# Designing a minibinder against a DUF3240 protein

The target was a DUF3240 domain-containing protein from Piscirickettsiaceae, possibly a single domain of it, and the binder was a 76-residue minibinder.

Target sequence: MNSMPIFEHCLFRLQFDSELYDNVTDALLSYPQRELTFVALPVQAHTYPLESITEQVSGYKSKTLLEVTVHCNEARAIYQHLRGLLPNAALQLQLMPLLQPDWL

Starting design: SNREAYELLKRLKELVIEYAETRDPEVQEEGFRVVAELAKRISSYEAKVLYNFVVGNMGSIHMLRAVERLMRKYSQ

Folding the sequences together gives this model.
Amino acid sequence: MNSMPIFEHCLFRLQFDSELYDNVTDALLSYPQRELTFVALPVQAHTYPLESITEQVSGYKSKTLLEVTVHCNEARAIYQHLRGLLPNAALQLQLMPLLQPDWL
Amino acid sequence: SNREAYELLKRLKELVIEYAETRDPEVQEEGFRVVAELAKRISSYEAKVLYNFVVGNMGSIHMLRAVERLMRKYSQ
Repeated sequence: MNSMPIFEHCLFRLQFDSELYDNVTDALLSYPQRELTFVALPVQAHTYPLESITEQVSGYKSKTLLEVTVHCNEARAIYQHLRGLLPNAALQLQLMPLLQPDWL
Repeated sequence: SNREAYELLKRLKELVIEYAETRDPEVQEEGFRVVAELAKRISSYEAKVLYNFVVGNMGSIHMLRAVERLMRKYSQ
């Protein structure tokens, strides 16, 4: 166990209210340095406070979890692009290094 | 007005399609001019998104879809 693996790629994960889907995806797809690709999943977020009547009945918030695989050195630029276009949007970012085994 | 925005968006759609086929820098330059006129008539967010598309992704299907969505918003 001599050294940690070098991480070239990261999972760029965003979580946001599903009503923002078009705004967030348009902003992301307008990233000018390259065409980004991503997957998006509707998720049920069991978080508080529950604000709408629909949320209070269901017990969860309807959010979107969006994931992009990026070079780790690009992640800040992508986030700054999104934040510049959507300064007031509640975007939760998680950035997770990806292990790249030599047998793949 | 919404009508003026719509006509400019229609023009921009034509430029997106032309740029996808030709990659002509003069088409991109016209795209910048059209977005500058749109910025007077649409929201700051909308104008900035279109500007970023023209910079780096003008021939993209994603720009085409964004422009079409805006055309529906600004139609009468």

All structures and outcomes here were computed by structure prediction, not measured, and real binding may differ.

The starting design lay against the target's helices and neighboring loops. On binder helix 3, Tyr45, Lys48 and Val49 gathered around target Leu85, while Asn52, Phe53 and Val55 met the surface formed by target Leu29, Ser30, Pro32 and His81. Binder Asn57, in the following loop, hydrogen-bonded to the target backbone. From binder helix 4, His62 and Arg69 reached the target's acidic Glu35 and Asp26, respectively.

## Design 1: K48R

With K48R, in binder helix 3, the design ranked about the same. Lys48 had rested against target Leu85. Arginine kept that contact and added a hydrogen bond to the backbone of target Gly84, while binder Val49 gained contact with target Asp26. The extra contacts brought no net benefit, and the mutation was not kept.

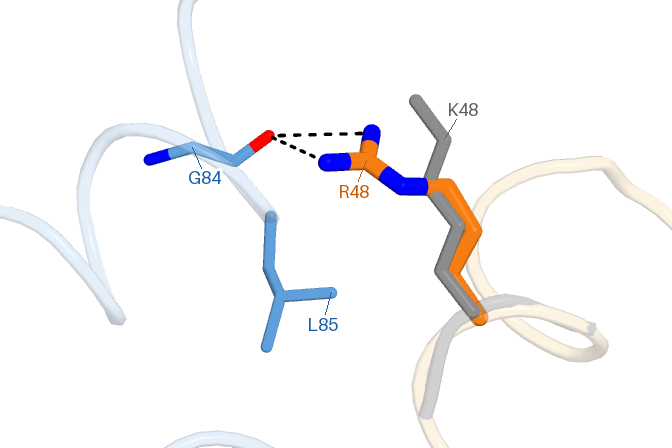
K48R near target Gly84 and Leu85, with the old side chain gray, the new one orange and target residues blue. Only one of the repeated predictions is pictured each time, with dashes for its possible hydrogen bonds; some don't hold up in repeat predictions, and the text doesn't count them.

## Design 2: Y45W

Y45W made the modelled interface deteriorate sharply. Tyr45, in helix 3, had hydrogen-bonded to the backbone of target Asn23 and nestled against Asn23, Leu85 and Leu86. With tryptophan, the binder could not be placed reliably. The larger ring system lacks the hydroxyl and probably could not reproduce that fit.

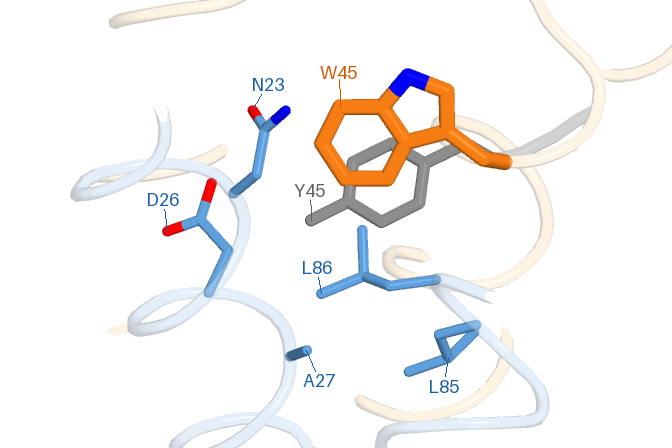
Y45W with target Asn23, Asp26, Ala27, Leu85 and Leu86.

## Design 3: Y45H

The Y45H design ranked far worse. Its docking was uncertain too. Histidine is aromatic and can form hydrogen bonds, but it is shorter than tyrosine and may have been unable to reach the target's Asn23 backbone while covering the leucines.

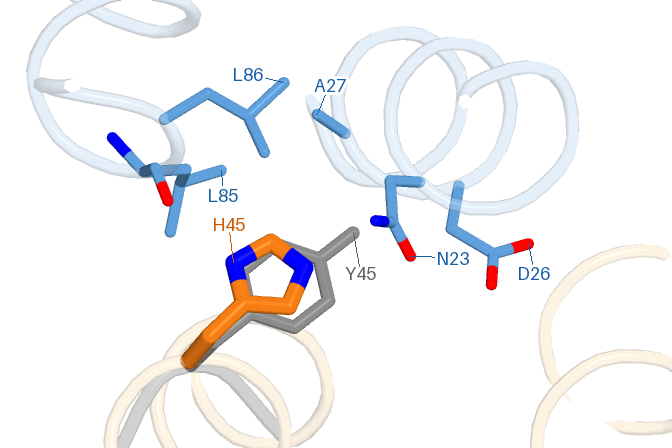
Y45H beside target Asn23, Asp26, Ala27, Leu85 and Leu86.

## Design 4: K48I

K48I was predicted to bind much more weakly. The lysine's contact with target Leu85 gave way to a complex with no dependable arrangement. Isoleucine might seem a natural partner for leucine, but the tolerance of arginine suggests that this position needed a long, flexible chain, a positive charge, or both.

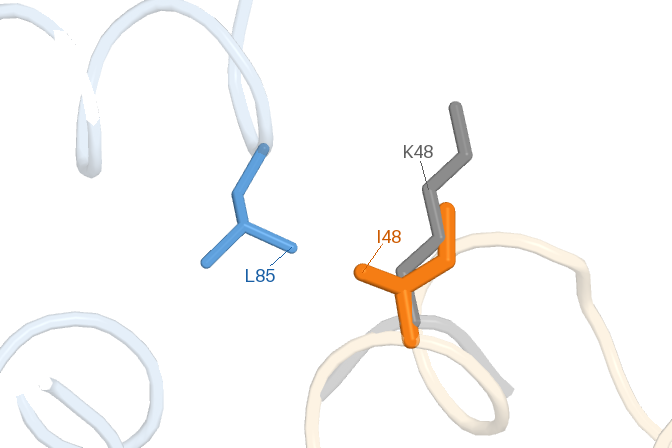
K48I next to target Leu85.

## Design 5: V49K

Introducing V49K into helix 3 gave a far worse ranking. Valine had made a nonpolar contact with target Leu85, whereas the lysine variant had no well-defined binding mode. A long, charged side chain was probably hard to accommodate in a space suited to a compact one.

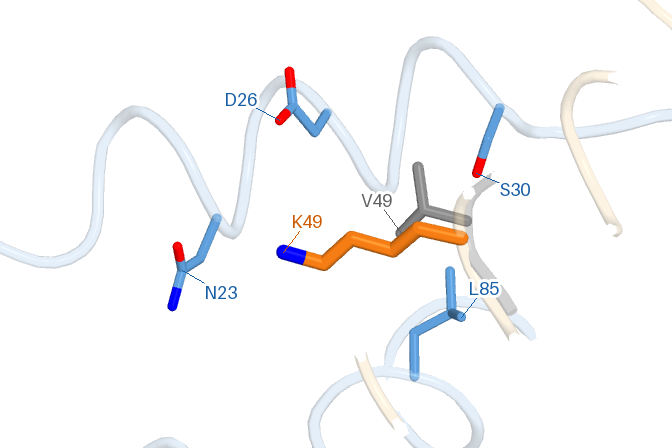
V49K among target Asn23, Asp26, Ser30 and Leu85.

## Design 6: N57Q

With N57Q, in the binder loop between helices 3 and 4, the modelled interface improved. Asparagine had hydrogen-bonded to the backbone of target Tyr31. Glutamine kept that bond and also engaged the backbone of Arg34. Its extra methylene probably let the amide reach further along the target loop. This became the best design so far, and the next mutations were made on it.

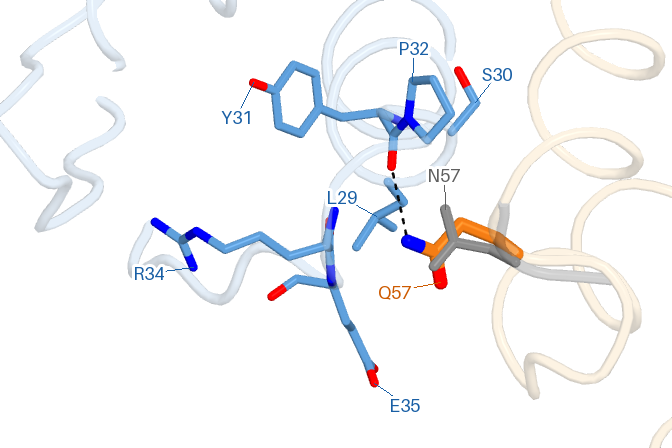
N57Q with target Leu29, Ser30, Tyr31, Pro32, Arg34 and Glu35.

## Design 7: F53M

F53M ranked far below the best design so far. Phe53, in helix 3, had lain against target Leu29 and Ser30, and with methionine the binder's position became uncertain. Methionine is also hydrophobic, so the loss suggests that the ring's broad, rigid shape mattered.

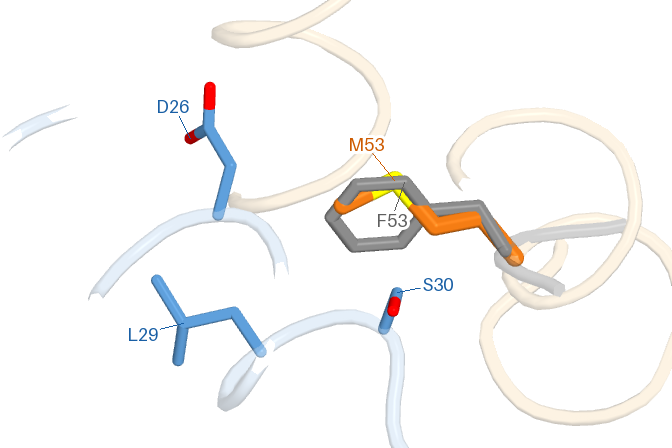
F53M near target Asp26, Leu29 and Ser30.

## Design 8: Q57I

Predicted binding became much weaker with Q57I. No reliable complex emerged. Isoleucine's side chain cannot make the hydrogen bonds that glutamine had formed with the backbone of target Tyr31 and Arg34, which probably left those polar groups without a partner.

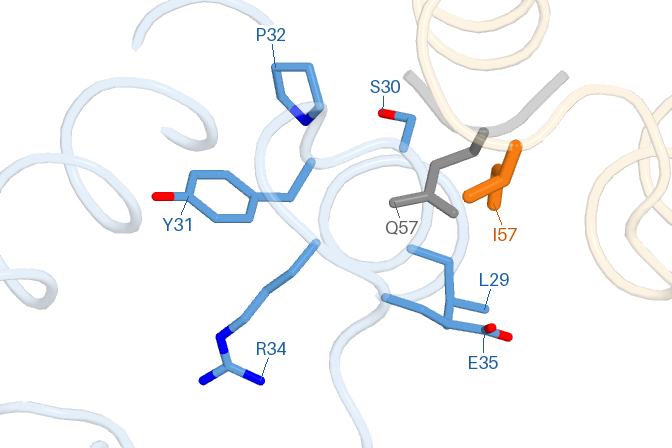
Q57I beside the target stretch containing Leu29, Ser30, Tyr31, Pro32, Arg34 and Glu35.

## Design 9: Q57E

Q57E caused a large deterioration of the modelled interface. The binder's placement was again doubtful. Glutamate has nearly glutamine's shape, but it is negatively charged and cannot donate hydrogen bonds. Donation to the target backbone at Tyr31 or Arg34 may have been essential, and nearby target Glu35 may have repelled the charge.

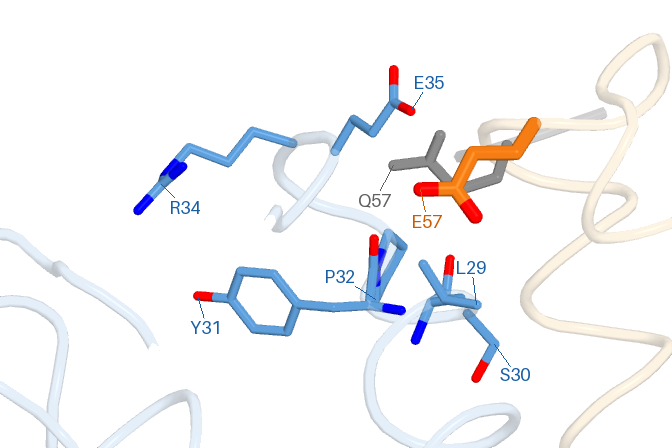
Q57E shown with target Leu29, Ser30, Tyr31, Pro32, Arg34 and Glu35.

## Design 10: Y45K

The design carrying Y45K ranked far worse. Lysine only grazed target Leu85, losing tyrosine's hydrogen bond to Asn23 and its close fit with the leucines. Together with the tryptophan and histidine results, this suggests that the site favored tyrosine's particular combination of ring, length and hydroxyl.

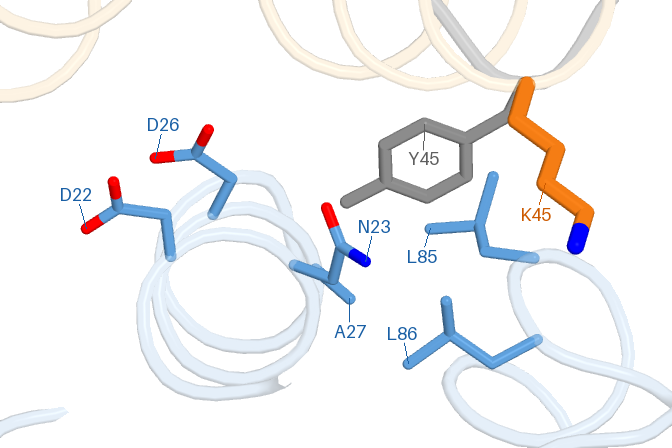
Y45K with target Asp22, Asn23, Asp26, Ala27, Leu85 and Leu86.

## Design 11: F53R

With F53R, the binder was predicted to bind far more weakly. The ring's contacts with target Leu29 and Ser30 were not replaced by any trustworthy arrangement. Like methionine, arginine is flexible and lacks an aromatic ring, and burying its charge against a leucine would probably add a further cost.

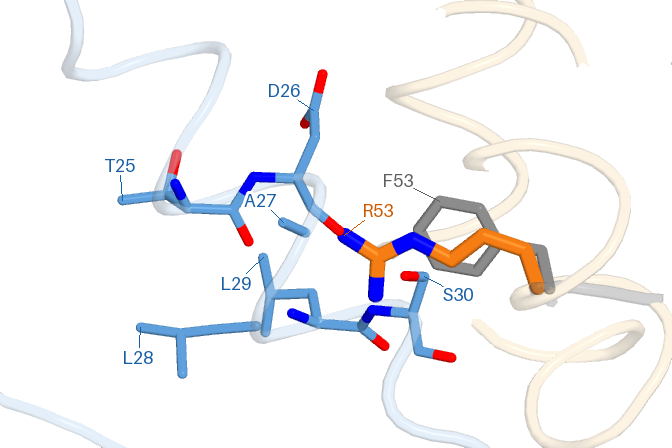
F53R laid onto the earlier design's pose, with target residues Thr25 through Ser30.

## Design 12: G56Y

The modelled interface deteriorated greatly with G56Y. Gly56, at the end of helix 3, had only brushed target Pro32, and the tyrosine variant could not be docked with confidence. Slight contact need not mean spare room: the ring may have crowded the target, or the binder's turn may have needed glycine's flexibility.

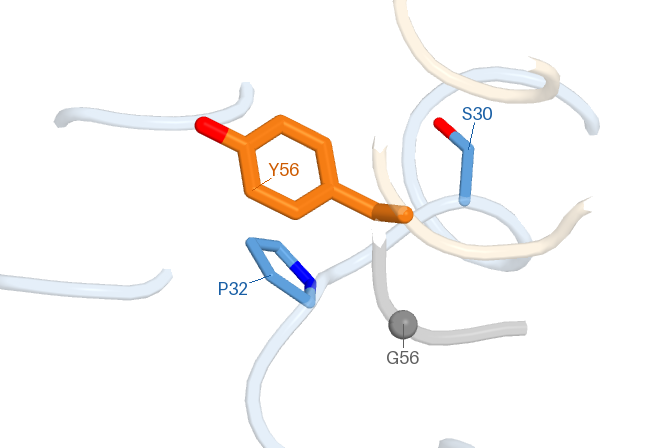
G56Y near target Ser30 and Pro32.

## Design 13: R69N

R69N, in helix 4, ranked far worse. In the best design so far, Arg69 lay against target Asp22 and formed salt bridges with both Asp22 and Asp26. Asparagine made no lasting contact with the target, probably because it lacked the reach and positive charge to engage this acidic patch.

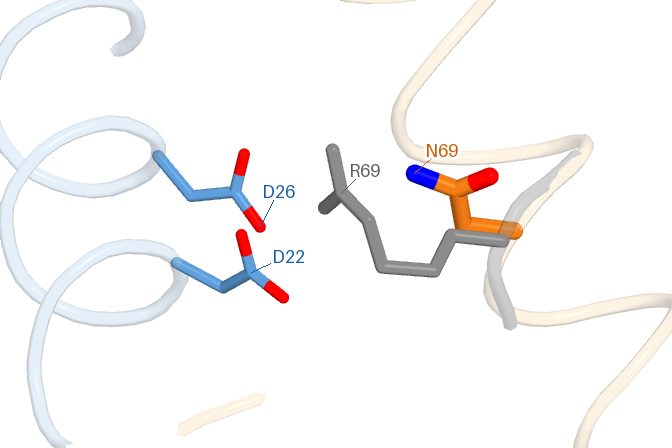
R69N opposite target Asp22 and Asp26.

## Design 14: H62K

H62K led to much weaker predicted binding. His62, in helix 4, had touched target Leu29 and hydrogen-bonded to Glu35, whereas the lysine variant had no clear docking position. Lysine could in principle pair with glutamate, so histidine's compact ring may have mattered more than charge here.

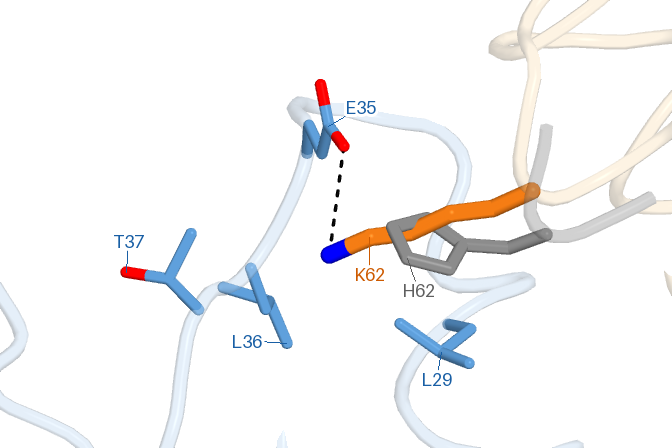
H62K with target Leu29, Glu35, Leu36 and Thr37.

## Design 15: R69E

With R69E, the ranking fell steeply. The complex could no longer be modelled reliably. Glutamate cannot replace arginine's salt bridges to target Asp22 and Asp26, and it would be expected to repel both. As with asparagine, the patch lost its positive partner.

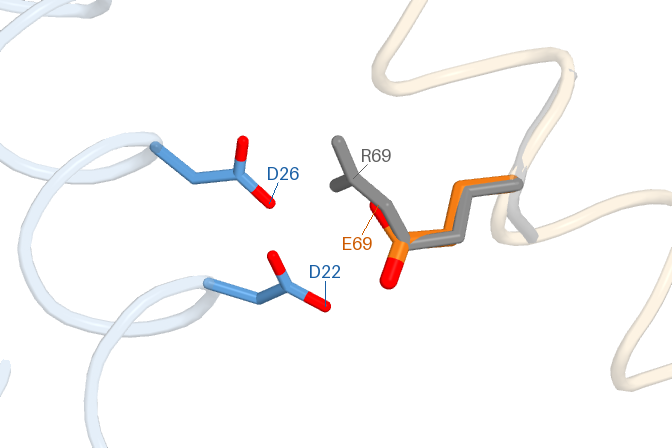
R69E laid onto the earlier design's pose, with target Asp22 and Asp26.

## Design 16: N52S

The N52S design, altered in helix 3, ranked better than the best design so far. Asparagine had touched target Ser30 and His81, while serine touched only Ser30. The contacts alone do not explain the gain, although a smaller side chain may have eased crowding. The mutation was kept.

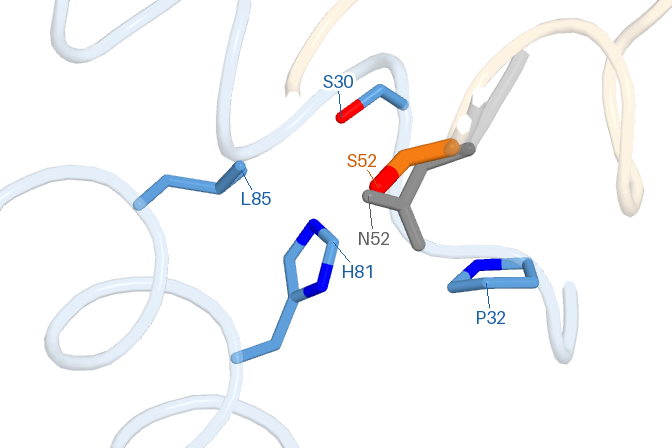
N52S with target Ser30, Pro32, His81 and Leu85.

## The final design

The best design overall combined N57Q and N52S. It ranked far better than the starting design, and its interface was predicted with confidence.

Final sequence: SNREAYELLKRLKELVIEYAETRDPEVQEEGFRVVAELAKRISSYEAKVLYSFVVGQMGSIHMLRAVERLMRKYSQ

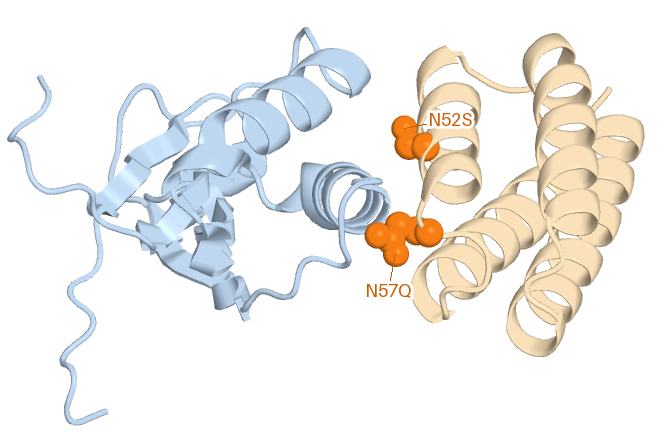
The whole final complex, with the target pale blue, the binder pale orange and the side chains that differ from the start as orange spheres.

## What this target wants from a binder

On binder helix 3, the predictions favored tyrosine at position 45, bonded to the target's Asn23 backbone and resting on Leu85 and Leu86, and phenylalanine at 53, against Leu29 and Ser30. Between these rings, they favored a long, basic side chain at 48 beside target Leu85, compact valine at 49, which finally lay against target Asp26, and small serine at 52.

In the binder loop, they favored a neutral amide at 57, with glutamine long enough to reach the backbone of both target Tyr31 and Arg34. On helix 4, they favored histidine at 62 for target Leu29 and Glu35, and arginine at 69 for Asp22 and Asp26.

The predictions argued against replacing the rings at binder positions 45, 53 and 62, putting isoleucine at 48 or lysine at 49, adding a bulky ring at Gly56, losing the amide at 57, and removing or reversing the charge at 69.